The target is an S24/S26 family peptidase from Actinomycetes.

Target sequence: MGLARVVGASMQPTLRAGDLLLVSYRRPPAVGGLVVARFADGTIAVKRAAEERQTRTGEPGWWLLSDNAAEGVDSRHRGVVGHAEVIAVPLARLWPRPRLL

Starting nanobody (VHH), numbered sequentially along the chain: EVQLLESGGGEVQPGGSLRLSCAASGFTVSSYTMSWYRQAPGKQREWVSTIKRDGSIKYAESVKGRFTISRDNAKNTLYLQMSSLRAEDTAVYYCARIEDGPSPDDDIVLLVWGQGTLVTVKP

Here is the predicted structure of the unmutated complex.
Amino acid sequence: MGLARVVGASMQPTLRAGDLLLVSYRRPPAVGGLVVARFADGTIAVKRAAEERQTRTGEPGWWLLSDNAAEGVDSRHRGVVGHAEVIAVPLARLWPRPRLL
Amino acid sequence: EVQLLESGGGEVQPGGSLRLSCAASGFTVSSYTMSWYRQAPGKQREWVSTIKRDGSIKYAESVKGRFTISRDNAKNTLYLQMSSLRAEDTAVYYCARIEDGPSPDDDIVLLVWGQGTLVTVKP
Repeated sequence: MGLARVVGASMQPTLRAGDLLLVSYRRPPAVGGLVVARFADGTIAVKRAAEERQTRTGEPGWWLLSDNAAEGVDSRHRGVVGHAEVIAVPLARLWPRPRLL
Repeated sequence: EVQLLESGGGEVQPGGSLRLSCAASGFTVSSYTMSWYRQAPGKQREWVSTIKRDGSIKYAESVKGRFTISRDNAKNTLYLQMSSLRAEDTAVYYCARIEDGPSPDDDIVLLVWGQGTLVTVKP
């Protein structure tokens, strides 16, 4: 378990900058759930795991999308994210308004 | 496996001093931004001090001049030297590793926490 602080706008209205999240480093992502991942350029981002797809080498991975369609770089720009690049799964917002995610 | 283990807490009289230690394993302390936070009973966890990878240091206004953050790269340990302690400094103190990406385009910052060490300043 760990904490994360949202600093971007790509997941509005689901998450807003300043939100404090409880995350799991061990829980696998679920289809339709949130995930924290590293994209190929090193950017660390929180996205929605829209569907499972294969990477260019045929390995399983995730098609990750921003909830805020107008913001953020996601799989539409960077492609499928492999399982090794998944860092954590958000479980809940703790502050400012507690909510299960 | 990344782990942080705080120690050095205890009971102290007002005006006293303590040094907190945070032993790190699974990573190199100097390669990350490291921070101390604290949480008093019934209150939100609050930031205390940060030392960045480049060595730059910041303090919360409430502790400036009284607390000193440092690190010992040979021991892979973060420290918080506390002096002129007051009753309002009573809290569980946590060290944290901040995982920030190299890119300004990051939209989330991950924090790894230790279990905490209790500091009690007697009234």

All structures and binding effects here were computed rather than measured, so read them as predictions.

The first candidate altered the binder by G101D+P102A+D107G, and its predicted grip was looser than that of the starting design, the initial baseline. All three positions lay in CDR3. Binder G101 had no steady contact and P102 only grazed target G42, but D107 had formed a salt bridge with target K47, hydrogen bonds to S10 and the V46 backbone, and main-chain bonds with V7, G8 and I44. The variant could not be placed reliably. Losing that carboxylate was the likeliest cause, though it was not isolated.

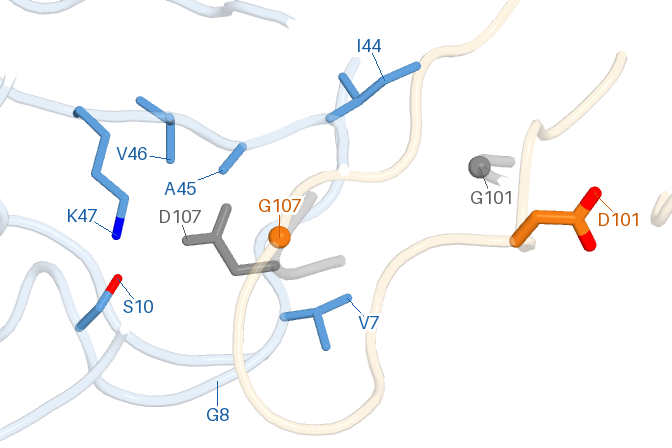
D107G and G101D near target V7, G8, S10 and I44 to K47, with old side chains gray, new ones orange and target residues blue. Throughout, dashed lines are the polar contacts of just the one model drawn; only those that persist from model to model count as bonds in the text.

With D100F+L110N+L111K in CDR3, the baseline was predicted to remain the better binder. Binder L110 had rested against target V36 and I87, while L111 paired its backbone with target L3 and touched L3 and A4. D100 had no regular partner. No dependable complex emerged, plausibly because polar side chains were a poor trade for leucines on a greasy surface.

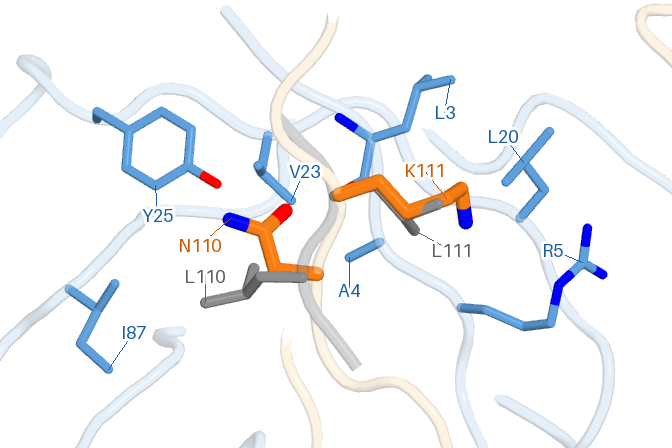
L110N and L111K, overlaid on the baseline pose, near target L3, A4, V23 and I87.

The V109L substitution seemed to hurt predicted binding. Binder V109, in CDR3, had paired its backbone with target R5 and leaned on V7, whereas the leucine variant had no convincing placement. Beta-branched residues such as valine favor an extended backbone, so leucine may have been less suited to lying alongside the target strand.

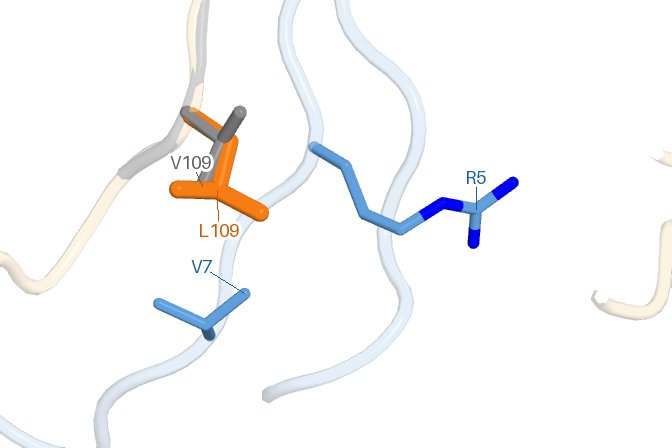
V109L beside target R5 and V7.

Flagging I108M: probably looser than the baseline, according to the prediction. Binder I108 had reached from CDR3 into a hydrophobic patch formed by target A4, V6, V36, I44, A45 and V46. With methionine, the binding mode was uncertain. Since methionine is also nonpolar, the result suggested that isoleucine's compact, branched shape mattered as well as its hydrophobicity.

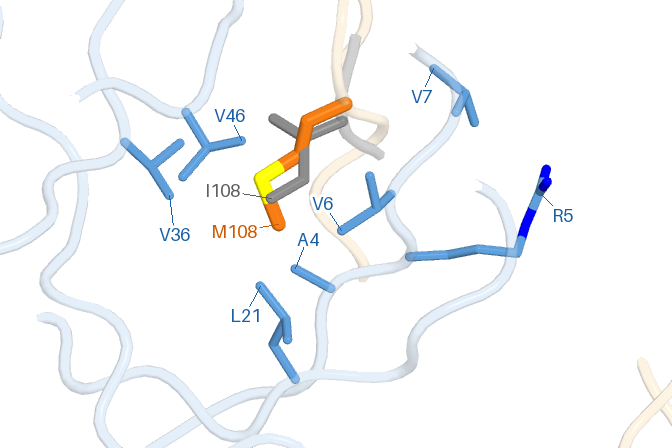
I108M among target A4, V6, L21, V36 and V46.

The D106N+I108F+L110D candidate was assessed next, and its computed binding was weaker than the baseline's. Binder D106 had touched target I44 and hydrogen-bonded to its backbone, which asparagine could in principle also do. More suspect were a bulky ring at 108 and a charge at 110, where leucine had met target V36 and I87. Without a trustworthy pose, the blame could not be divided.

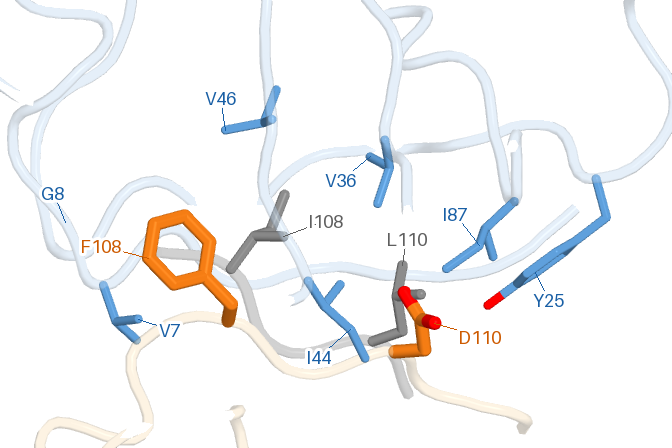
I108F and L110D, overlaid on the baseline pose, near target V36, I44, V46 and I87.

The binder was then altered by I108F+V109W+L111I, which loosened its predicted hold. These substitutions kept the CDR3 stretch hydrophobic, but enlarged or reshaped side chains that had lain along target L3 to V7. No clear binding mode resulted. Crowding from the aromatic rings was a reasonable guess, with the isoleucine's effect unknown.

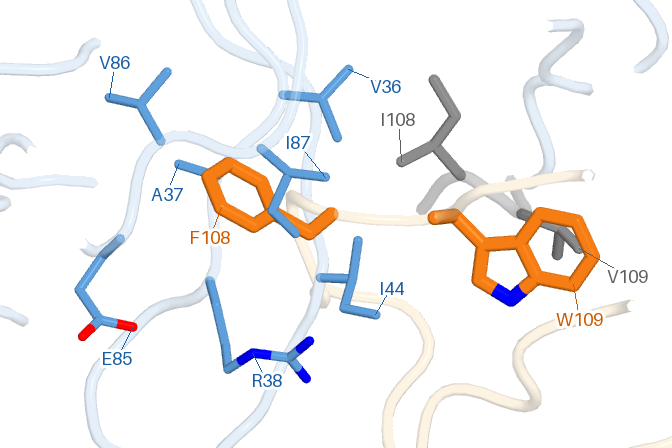
I108F and V109W, overlaid on the baseline pose, near target V36, R38, I44 and I87.

Set against G101A+D105G+D107F, the baseline was expected to be the better binder. Binder G101 had no lasting contact and D105 merely brushed target T43, so suspicion fell mainly on position 107. Phenylalanine could supply neither the salt bridge to target K47 nor a side-chain hydrogen bond to S10. The variant's own contacts were too uncertain to interpret.

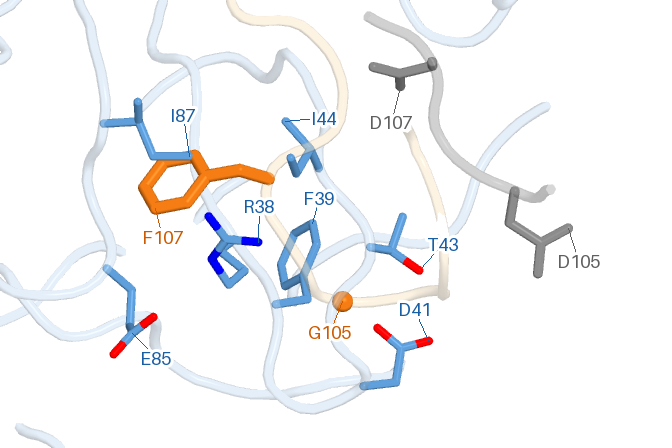
D107F and D105G, overlaid on the baseline pose, near target R38, D41, T43 and I44.

On its own, D107L appeared to harm modeled binding. Leucine is roughly the shape of aspartate but has no carboxylate to offer target S10, K47 or the V46 backbone, and the candidate found no reliable placement. This single substitution supported the inference that binder position 107 depended on its polar chemistry.

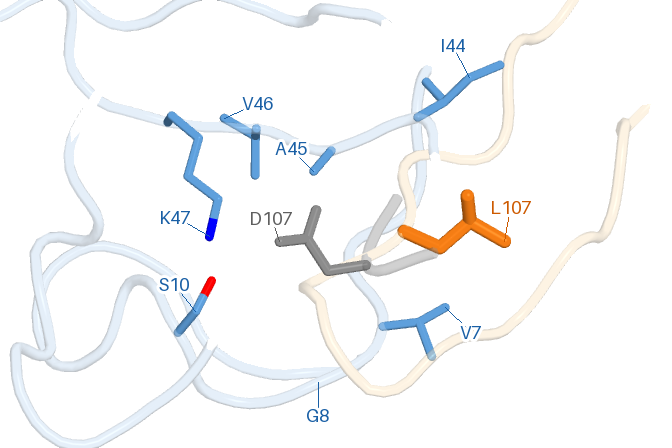
D107L with target V7, G8, S10 and I44 to K47.

K58Y+V109D+L111S was flagged as probably looser than the baseline in predicted binding. Binder K58, in CDR2, had made no steady contact. The CDR3 substitutions removed nonpolar side chains that had met target V7, L3 and A4, and left the pose unresolved. Aspartate is a poor strand former, which made V109D a plausible culprit, but the three effects could not be separated.

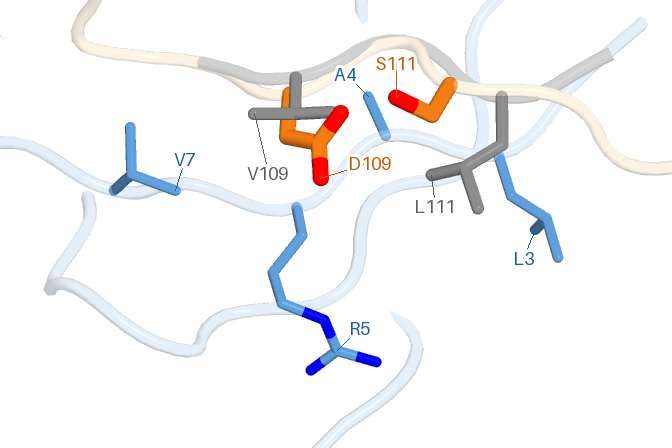
V109D and L111S along target L3, A4, R5 and V7.

It was the P102D variant that came next, and its predicted binding was far stronger than the baseline's. Binder P102 had only skimmed target G42, and D102 had no steady contact at all. The changes appeared elsewhere in CDR3, where S103 now touched and hydrogen-bonded to target T43. Meanwhile, binder D106 lost its packing against target I44, binder L110 lost target V36, and binder D105 came near the like-charged target D41. These contacts hardly explained so large a gain, although removing proline's backbone constraint may have let the loop settle better. This candidate became the baseline.

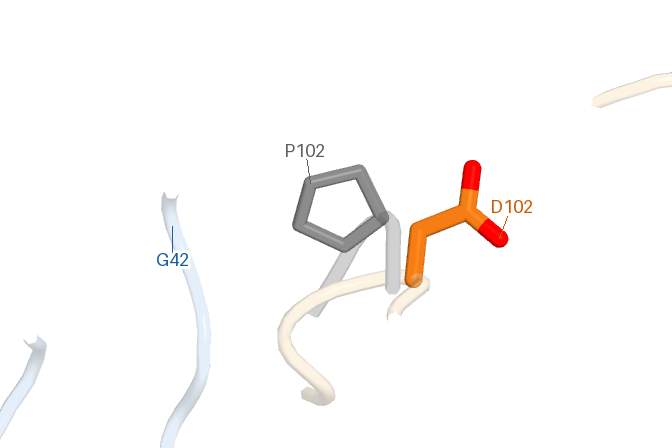
P102D beside target G42.

The new baseline was altered by D107L, and its computed grip was greatly loosened. Binder D107 had still been bonded to target S10, K47 and the surrounding backbone, and the leucine variant again lacked a credible pose. Whatever P102D had contributed, it apparently could not replace that network.

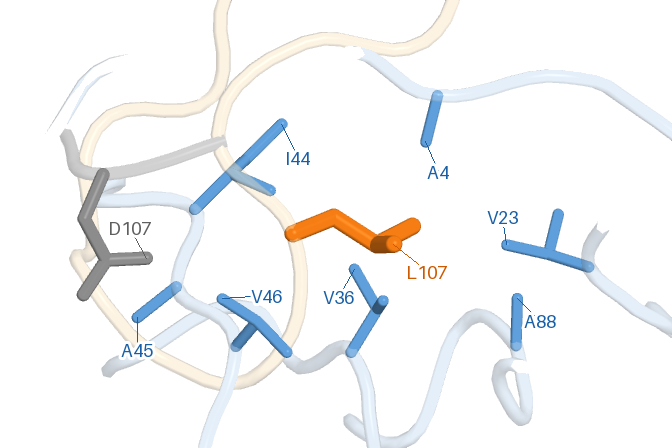
D107L, overlaid on the baseline pose, near target V36, I44, A45 and V46.

Once L111S went in alone, the baseline was predicted to be outperformed. Binder S111 gave up leucine's packing against target L3 but kept the main-chain hydrogen bonding to it. Elsewhere in CDR3, R97 gained a hydrogen bond to target Y25, E99 met target I87 and L110 regained target V36, while S103 and V109 lost their packing against target T43 and V7, respectively. The backbone seemed to be what mattered at 111, and a smaller side chain may have let its neighbors adjust. L111S was carried forward with P102D.

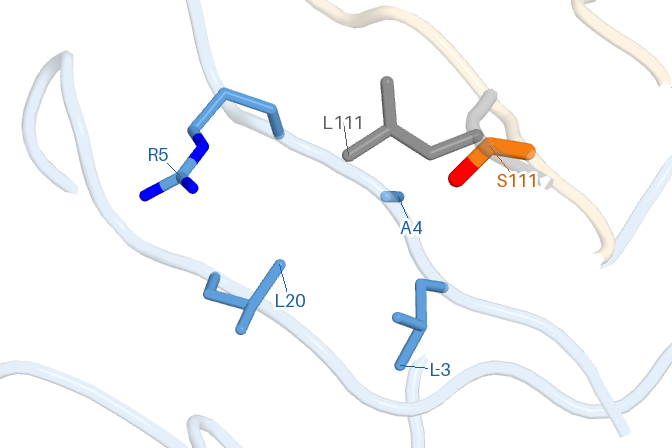
L111S near target L3, A4, R5 and L20.

The S103T+D105N+L110V combination seemed to hurt predicted binding badly. In the baseline, binder S103 hydrogen-bonded to target T43, D105 formed a salt bridge with target R78 while lying near D41, and L110 contacted target V23, V36 and I87. The candidate could not be positioned with confidence. Valine may have been too short for that patch, or losing the charge at 105 may have been costly, but no substitution was isolated.

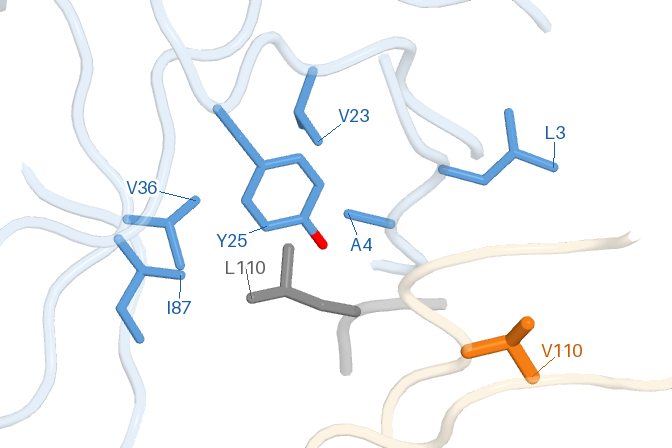
L110V, overlaid on the baseline pose, near target V23, Y25, V36 and I87.

Flagging V109L, this time on the P102D+L111S baseline: predicted to be much looser. Binder L109 kept the backbone pairing with target R5 and even restored contact with V7, while binder E99 lost its contact with target I87. That small exchange did not account for the size of the drop. Still, leucine had now trailed valine in two backgrounds, consistent with a preference for beta branching.

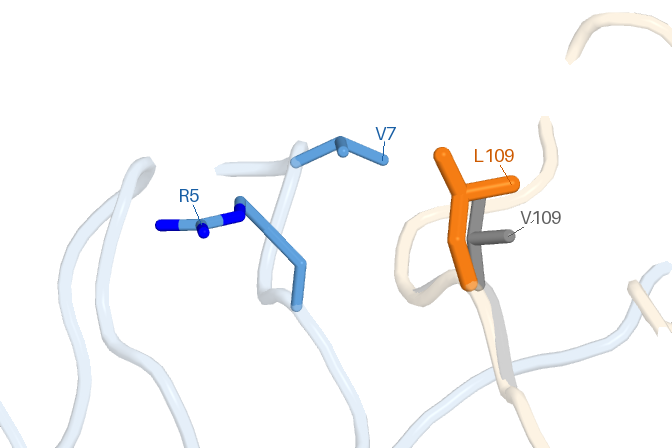
V109L with target R5 and V7.

When R97W+E99M+G101S was assessed, its modeled binding was far weaker than the baseline's. In CDR3, W97 lay against target Y25 in place of arginine's hydrogen bond. Binder M99 kept touching target I44 and I87 but lost glutamate's salt bridge to R38. Binder S101 gained a hydrogen bond to the target G42 backbone and contact with I44, and binder S103, D106 and V109 all picked up packing. The lost polar interactions may have outweighed these additions, or the loop may have needed glycine's flexibility.

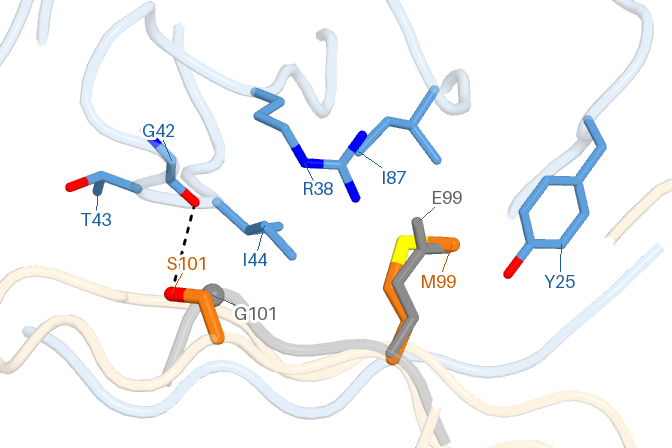
E99M and G101S near target R38, G42, I44 and I87.

The binder was altered by Y32R+S103T+D106S, and its predicted grip tightened. Binder T103 kept the hydrogen bond to target T43 and added contact with D41, while S106 preserved the bond to the target I44 backbone. Binder D102 now lay against target G42 and paired backbones with it, and D105 no longer sat close to target D41. On the other hand, binder E99 lost its packing against target I44 and I87, and in CDR1, R32 approached the like-charged target R38, where tyrosine had made no steady contact. A better-seated CDR3 was a plausible explanation, though no single substitution could be credited. All three were kept.

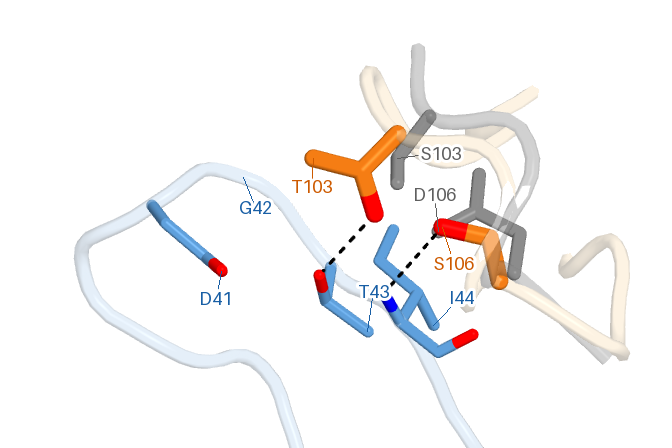
D106S and S103T along target D41, G42, T43 and I44.

The best design overall was Y32R+P102D+S103T+D106S+L111S, with a confidently modeled interface and far better predicted binding than the start.

Final sequence: EVQLLESGGGEVQPGGSLRLSCAASGFTVSSRTMSWYRQAPGKQREWVSTIKRDGSIKYAESVKGRFTISRDNAKNTLYLQMSSLRAEDTAVYYCARIEDGDTPDSDIVLSVWGQGTLVTVKP

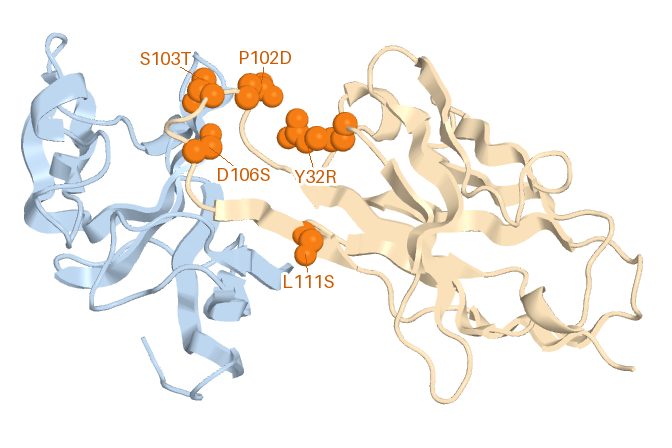
The whole final complex, with the target pale blue, the binder pale orange and side chains that differ from the start as orange spheres.

Against this target, the predictions favored an extended CDR3 whose backbone paired with target L3, R5, V7 and G8 on one side and G42 and I44 on the other. At its center they favored aspartate at binder 107, facing target S10 and K47, followed by isoleucine at 108 for the hydrophobic patch, valine at 109 along the strand, and leucine at 110 against target V36 and I87. The evidence for 107 to 109 included single substitutions, whereas 110 was changed only in combinations.

Around that core, the predictions preferred aspartate to proline at binder 102 and serine to leucine at 111. Small hydrogen-bonding side chains suited 103 and 106, and glutamate at 99 kept a salt bridge to target R38, although none of those three positions was tested alone. In the final model, binder V2 and V112 also touched target Y25, and binder E1 paired with target R26.

The substitutions to avoid, on these predictions, were those that removed the carboxylate at 107 or put longer side chains at 108 or 109, and probably those that made 110 shorter or polar. Extra hydrophobic contact was a poor guide by itself, since candidates that gained it could still be predicted to bind far more weakly.